Side-chain changes in a minibinder against bacterial dihydrofolate reductase

The surface of dihydrofolate reductase covered by this binder consisted mainly of an exposed β-strand, with neighbouring strands, a loop and a small part of a helix around it. The 66-residue minibinder laid its fourth strand alongside the exposed one. All structures and binding outcomes here were computed predictions, and none was checked by experiment.

Target sequence: MLVSIIVAMAKNRVIGRKGELPWHLPSDLQRFKQLTMGHTLVMGRRTFESIGRVLPGRRTIVLSRDPDYSAADCAVATNIKTALQLASPAEELFICGGADIYRQTLPLVEKIYLTELDVEIEGDRHFPTVSSREFEIIQTLQIEDKLNYRFSILQRCA

Starting binder sequence: MEIEAKRNKDGNIELSVKTDDGKKLRAVYNKEGRLTIESNEIFSTKYIEKIAKEVRKFLREKGLIQ

Backbone model:
Amino acid sequence: MLVSIIVAMAKNRVIGRKGELPWHLPSDLQRFKQLTMGHTLVMGRRTFESIGRVLPGRRTIVLSRDPDYSAADCAVATNIKTALQLASPAEELFICGGADIYRQTLPLVEKIYLTELDVEIEGDRHFPTVSSREFEIIQTLQIEDKLNYRFSILQRCA
Amino acid sequence: MEIEAKRNKDGNIELSVKTDDGKKLRAVYNKEGRLTIESNEIFSTKYIEKIAKEVRKFLREKGLIQ
């Protein structure tokens, strides 16, 4: 089973402010959909509640330490190990945040799908630093949209 | 596959690649031996691995890497 992070961040590594994404990039949203369709999404409770619904065509697992937490049309796990066991071995599993979940899962992932905006944005949630000794960029695209950004696929070094 | 390579002033090798299926892409081979594919579309991991293998073969045949 392939475990991956998918994340969009500002130049200063901001990924959110007050539980929301502080930018709107239609091309990046379309790419997120294309990459994740038919696969499993794993996200923290706050991220799930910010989205407000289960995204169609993808299985959603919400991480919550609260054993009584439940939500319609998704699975709930109390830790990442349990969430991994709920996913199909033939599927790619996408870690979608928030910041605490990225930090916890970064040691476990094989790939990072990374959108980097070319601007700094004020925010209170950041994506952790990724070591170039642990990950190499295998693909990169430069995209012009409402904000210019770079999309990269990073792979854990052998 | 058609590959052209040029070493730049930073010691990296810049490559232009035209694949057999007609895709045109760029690649950068850095001093640490890591290859990055630059393009205007996303390719599958298998496709990228195929391209990377062929680029490294080309670079070795030209004596640009070991």

Each design made one change to the reference, meaning the best binder up to that point, and was compared with it. The changed residues always belonged to the binder.

In the presence of leucine in place of Glu38, predicted binding appeared diminished. The glutamate, on the fourth strand, had rested against the target's Thr140, whereas the leucine design could not be placed reliably on the target. A polar side chain may suit the neighbouring threonine better. The starting binder remained the reference.

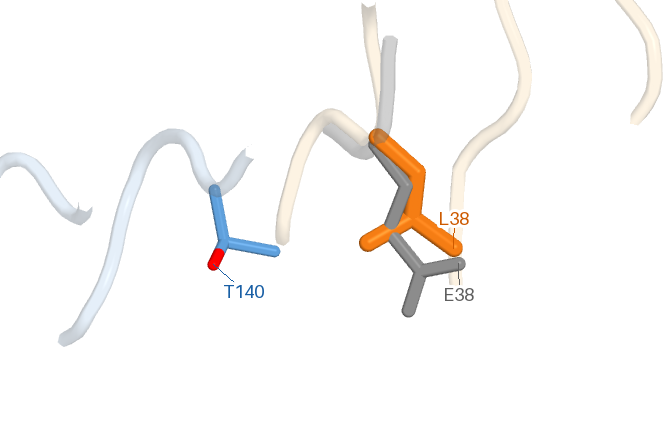
Leucine in place of Glu38 near the target's Thr140, with the old side chain in gray, the new one in orange and the target residue in blue. Throughout, dashed lines are the polar contacts of just the one model drawn; the discussion ignores those that don't recur across predictions.

When phenylalanine was introduced in place of Glu41, the computed verdict was weaker binding. This loop glutamate had only grazed the target's Gln139 and Leu141, so its contacts did not explain the loss, and the new design had no dependable bound structure to inspect. The change was dropped.

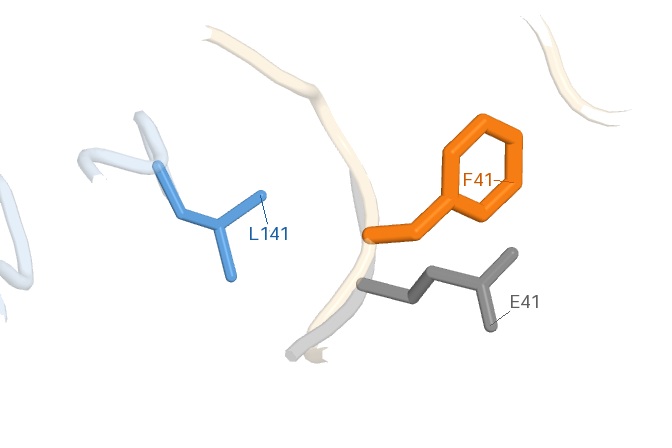
Phenylalanine in place of Glu41, with the target's Leu141.

A design with arginine in place of Ala52 was predicted to bind more strongly than the reference. The alanine, on the binder's helix, had made no lasting contact. Arginine reached across to form a salt bridge with the target's Glu136 and lie against Ile138, a pair well suited to its charged tip and long aliphatic stem. The binder's Thr36 and Ile48 also gained contact with the target's Gln139 and Ile138, respectively. This design became the reference.

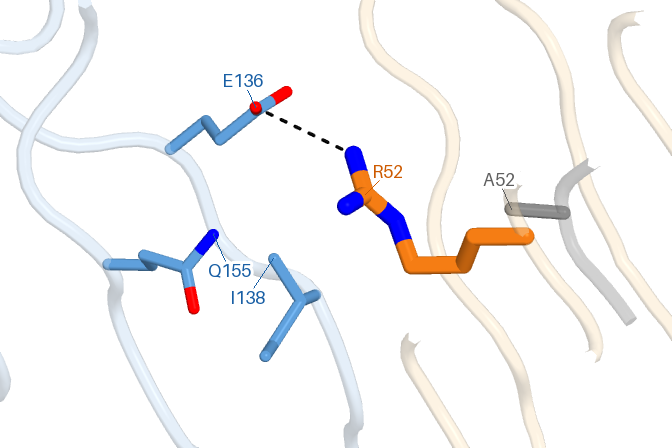
Arginine in place of Ala52, with the target's Glu136, Ile138 and Gln155.

Following the introduction of threonine in place of Ser39, the modelled complex showed improved binding. The serine, in the loop just after the fourth strand, had hydrogen-bonded to the target's Gln139 and paired backbones with Thr140. Threonine kept both bonds and also nestled against Gln139, plausibly through its extra methyl group. The binder's Thr36 lost its own contact with that glutamine. The change was carried forward.

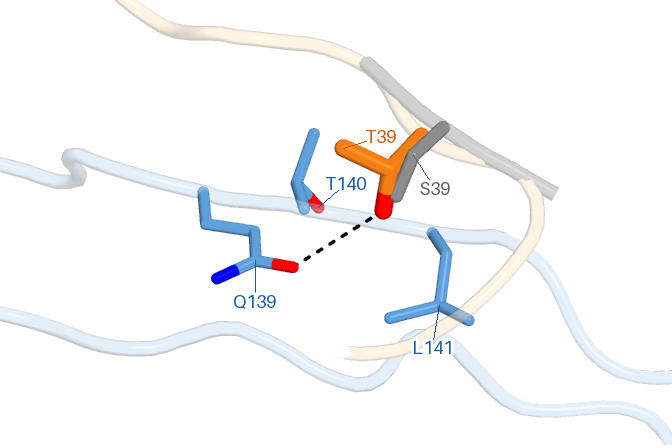
Threonine in place of Ser39, with the target's Gln139, Thr140 and Leu141.

Carrying glycine in place of Phe43, the binder was expected to attach far less firmly. The backbone of this loop residue had hydrogen-bonded to the target's Gln139, but glycine held no consistent contact. The binder's Thr39 also lost its bond to that glutamine, and Ile42 left the target's Phe151. A new bond from the binder's Glu41 backbone to Gln139 did not compensate. Glycine probably loosened a loop that phenylalanine had held in shape, and Phe43 was retained.

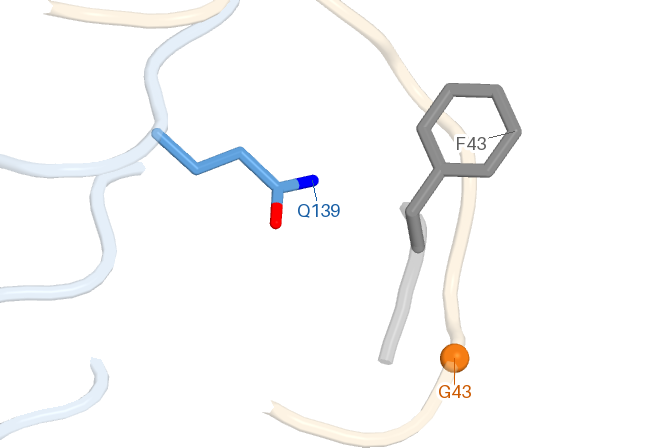
Glycine in place of Phe43, with the target's Gln139.

With histidine in place of Arg34, predicted affinity rose far above that of the reference. The arginine, on the fourth strand, had hydrogen-bonded to the backbone of the target's Ser132 and leaned on Glu136. Histidine did both and also sat against Ser132. Two more hydrogen bonds appeared, joining the binder's Glu32 to Ser132 and the binder's Leu35 backbone to Glu136. The compact ring may have let this end of the strand settle closer to the target. This design became the reference.

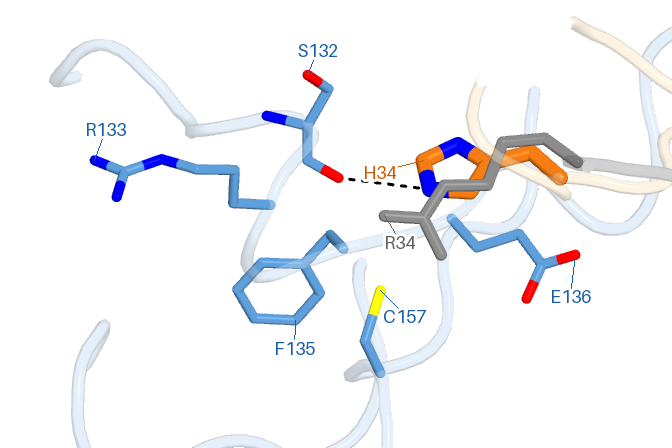
Histidine in place of Arg34, with the target's Ser132, Arg133, Phe135, Glu136 and Cys157.

In the presence of tyrosine in place of Glu32, modelled binding appeared diminished. The loop glutamate had hydrogen-bonded to the target's Ser132, while tyrosine found no stable partner. Its hydroxyl, at the end of a rigid ring, was probably poorly placed to reproduce the bond. The reference kept Glu32.

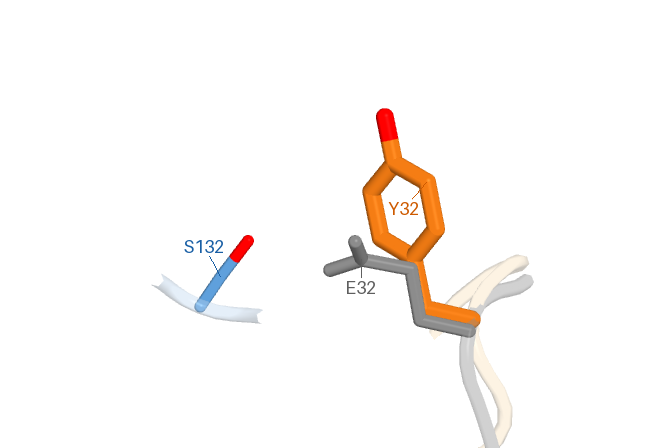
Tyrosine in place of Glu32, with the target's Ser132.

When methionine was introduced in place of Glu41, the computed verdict was essentially no change in binding. Both side chains merely brushed the target's Gln139 and Leu141. The charge therefore seemed dispensable, and the earlier loss with phenylalanine may have reflected its rigid bulk more than its hydrophobicity. Methionine was not adopted.

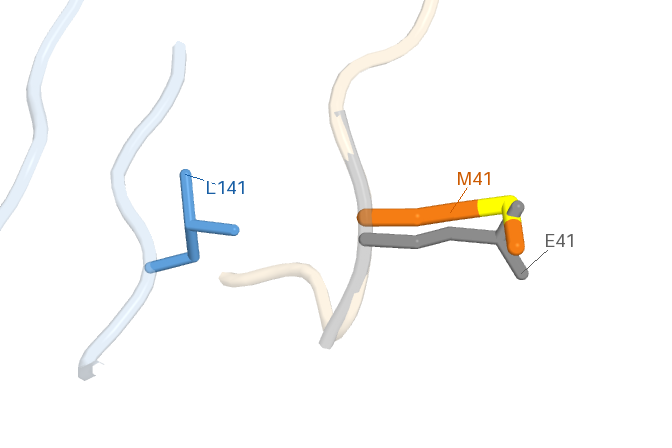
Methionine in place of Glu41, with the target's Leu141.

A design with asparagine in place of Arg52 was predicted to bind far more weakly than the reference. The short, neutral side chain lost the salt bridge to the target's Glu136 and scarcely reached Ile138, and the binder sat differently on the target. This suggested that the helix needed reach and positive charge here. Arg52 stayed.

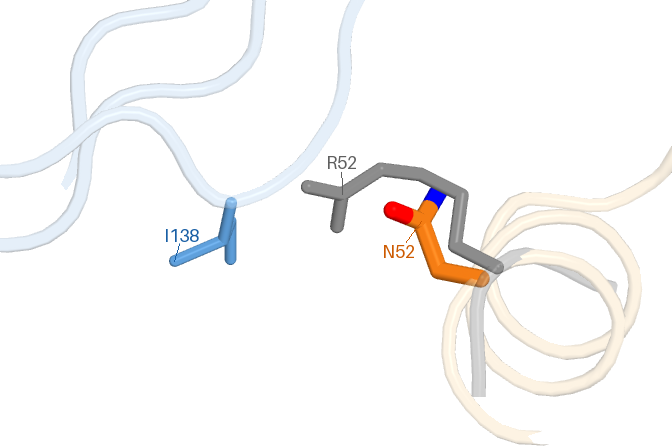
Asparagine in place of Arg52, with the target's Ile138 and the previous binder superimposed on the new pose.

Following the introduction of phenylalanine in place of Ile48, the modelled complex showed greatly impaired binding. Either helix residue lay against the target's Ile138 and Gln139, but contacts shifted elsewhere. The binder's Glu32 and His34 lost their hydrogen bonds to the target's Ser132, and Thr39 bonded to Gln139 through its backbone instead of its side chain. The binder's Thr36 and Asn40 gained contact with the target's Gln139 and Leu141, respectively. The larger ring may have tilted the binder away from the Ser132 end of the site. The change was dropped.

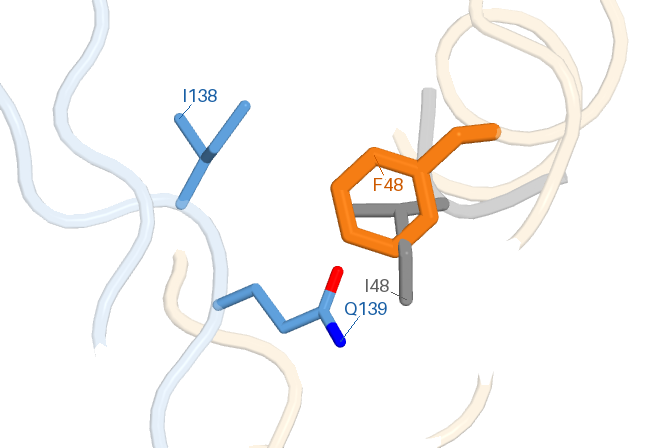
Phenylalanine in place of Ile48, with the target's Ile138 and Gln139.

Carrying glutamine in place of Glu32, the binder was expected to attach about as firmly as before. Glutamine preserved the hydrogen bond to the target's Ser132. Together with the tyrosine result, this suggested that a polar group at the appropriate distance mattered more than charge. The reference was unchanged.

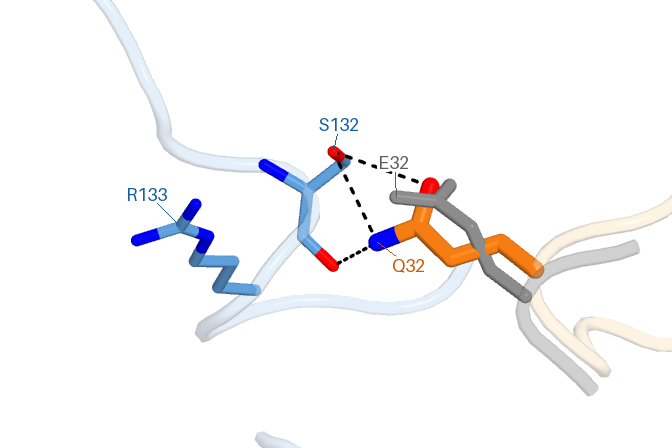
Glutamine in place of Glu32, with the target's Ser132 and Arg133.

With lysine in place of Arg52, predicted affinity sank below that of the reference. Lysine kept both the salt bridge to the target's Glu136 and the contact with Ile138, but the binder's Glu49 lost a hydrogen bond to the target's Gln155. Arginine's broader guanidinium group may have helped position that glutamate, one helical turn away. Arginine was retained.

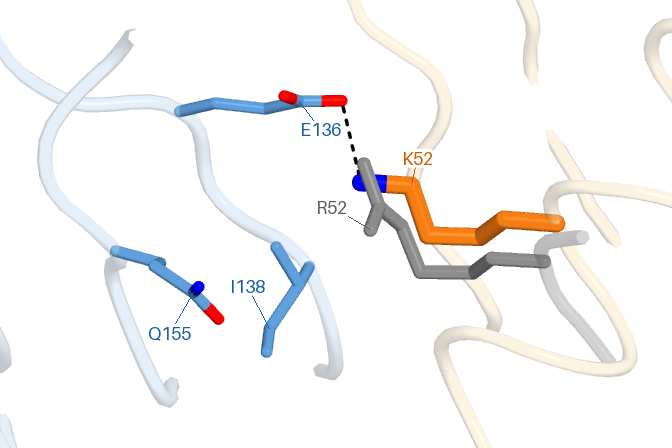
Lysine in place of Arg52, with the target's Glu136, Ile138 and Gln155.

In the presence of threonine in place of Asn40, predicted binding appeared unaffected. Both residues made only glancing contact with the target's Leu141, so this loop side chain probably contributed little. The reference kept Asn40.

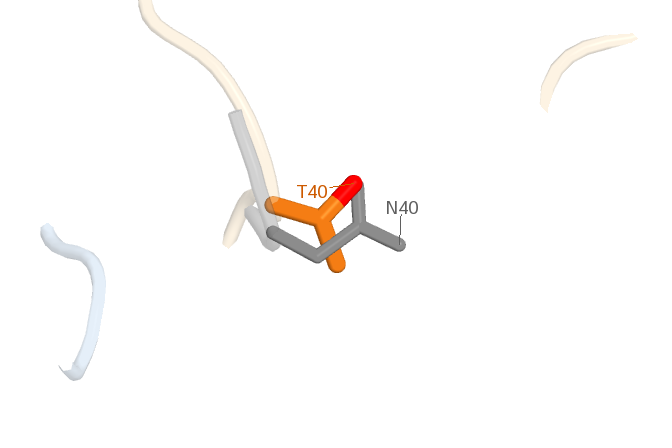
Threonine in place of Asn40, with no target residue near enough to be drawn.

When glutamine was introduced in place of Glu38, the computed verdict was about equal binding. Glutamine rested on the target's Thr140 just as glutamate had. Removal of the charge was thus unlikely to explain the leucine result, which left polarity or shape as the likelier cause. The change was not carried forward.

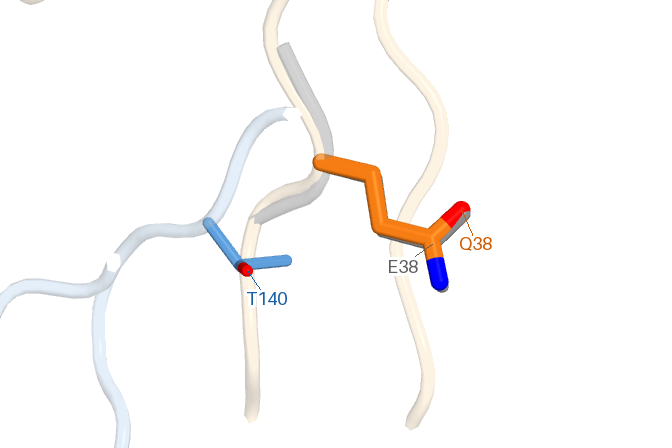
Glutamine in place of Glu38, with the target's Thr140.

A design with threonine in place of Ile37 was predicted to bind far more weakly than the reference. The isoleucine, on the fourth strand, had paired its backbone with those of the target's Ile138 and Thr140. With threonine, no trustworthy bound arrangement emerged. Threonine offers the same backbone groups, so the larger hydrophobic side chain may have been needed to hold the strand in position. Ile37 stayed.

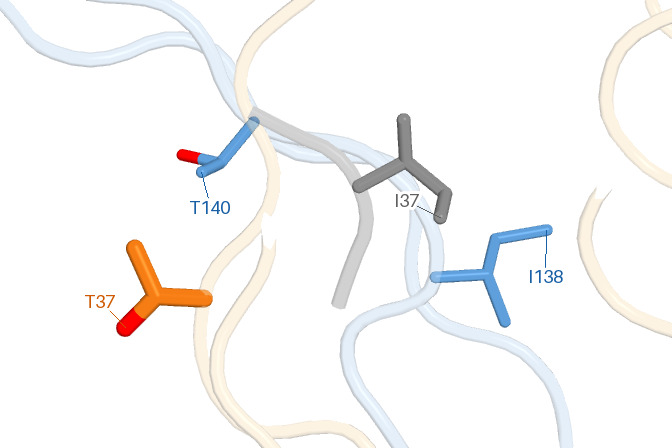
Threonine in place of Ile37, superimposed on the earlier design's pose, with the target's Ile138 and Thr140.

Following the introduction of glutamine in place of Glu49, the modelled complex showed essentially unchanged binding. The helix glutamate had hydrogen-bonded to the target's Gln155, whereas glutamine only skimmed Ile138 and Gln155. That bond seemed to count for little, so its loss alone was unlikely to explain the result with lysine at position 52. The reference kept Glu49.

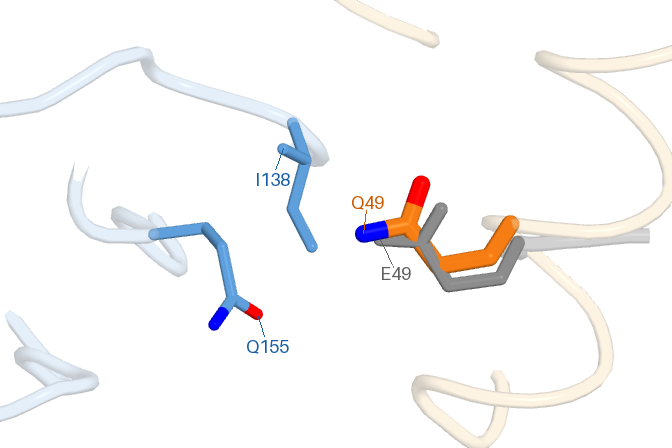
Glutamine in place of Glu49, with the target's Ile138 and Gln155.

The best design overall combined arginine in place of Ala52, threonine in place of Ser39 and histidine in place of Arg34. It was predicted to bind far better than the starting binder, and its interface was modelled with confidence.

Final binder sequence: MEIEAKRNKDGNIELSVKTDDGKKLRAVYNKEGHLTIETNEIFSTKYIEKIRKEVRKFLREKGLIQ

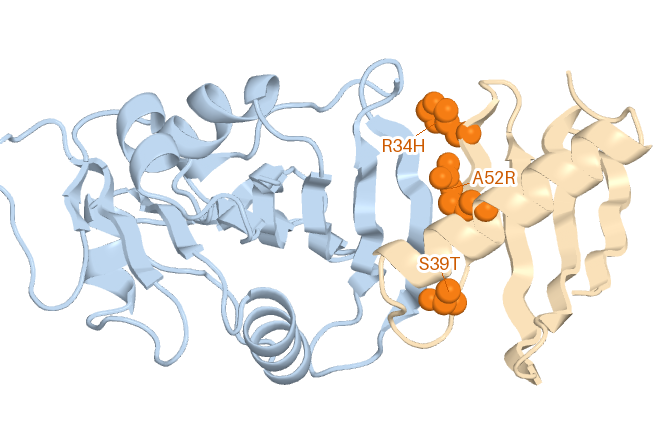
The whole final complex, with the target in pale blue, the binder in pale orange and the side chains that differ from the start as orange spheres.

The predictions favored a binder whose residues 34 to 39 ran hydrogen-bonded along the target from Ser132 to Thr140. That stretch did best with compact histidine at 34, hydrophobic isoleucine at 37, and threonine at 39 to both bond with and lie against the target's Gln139. In the following loop, phenylalanine at 43 seemed to support Ile42 against the target's Arg31, Leu141 and Phe151. On the helix, the predictions favored isoleucine at 48 over the target's Ile138 and Gln139, and arginine at 52 spanning Ile138 and Glu136. The binder's Thr36, Thr45 and Arg56 also engaged the target's Ile137, Lys111 and Glu136, respectively, but like Ile42 they were never varied.

Binder positions 32, 38 and 49 accepted glutamate or glutamine, while 40 tolerated threonine and 41 methionine. The predictions disfavored the aromatic rings tried at 32, 41 and 48, leucine at 38, threonine at 37, glycine at 43, and every alternative to arginine tried at 52, even the similarly charged lysine.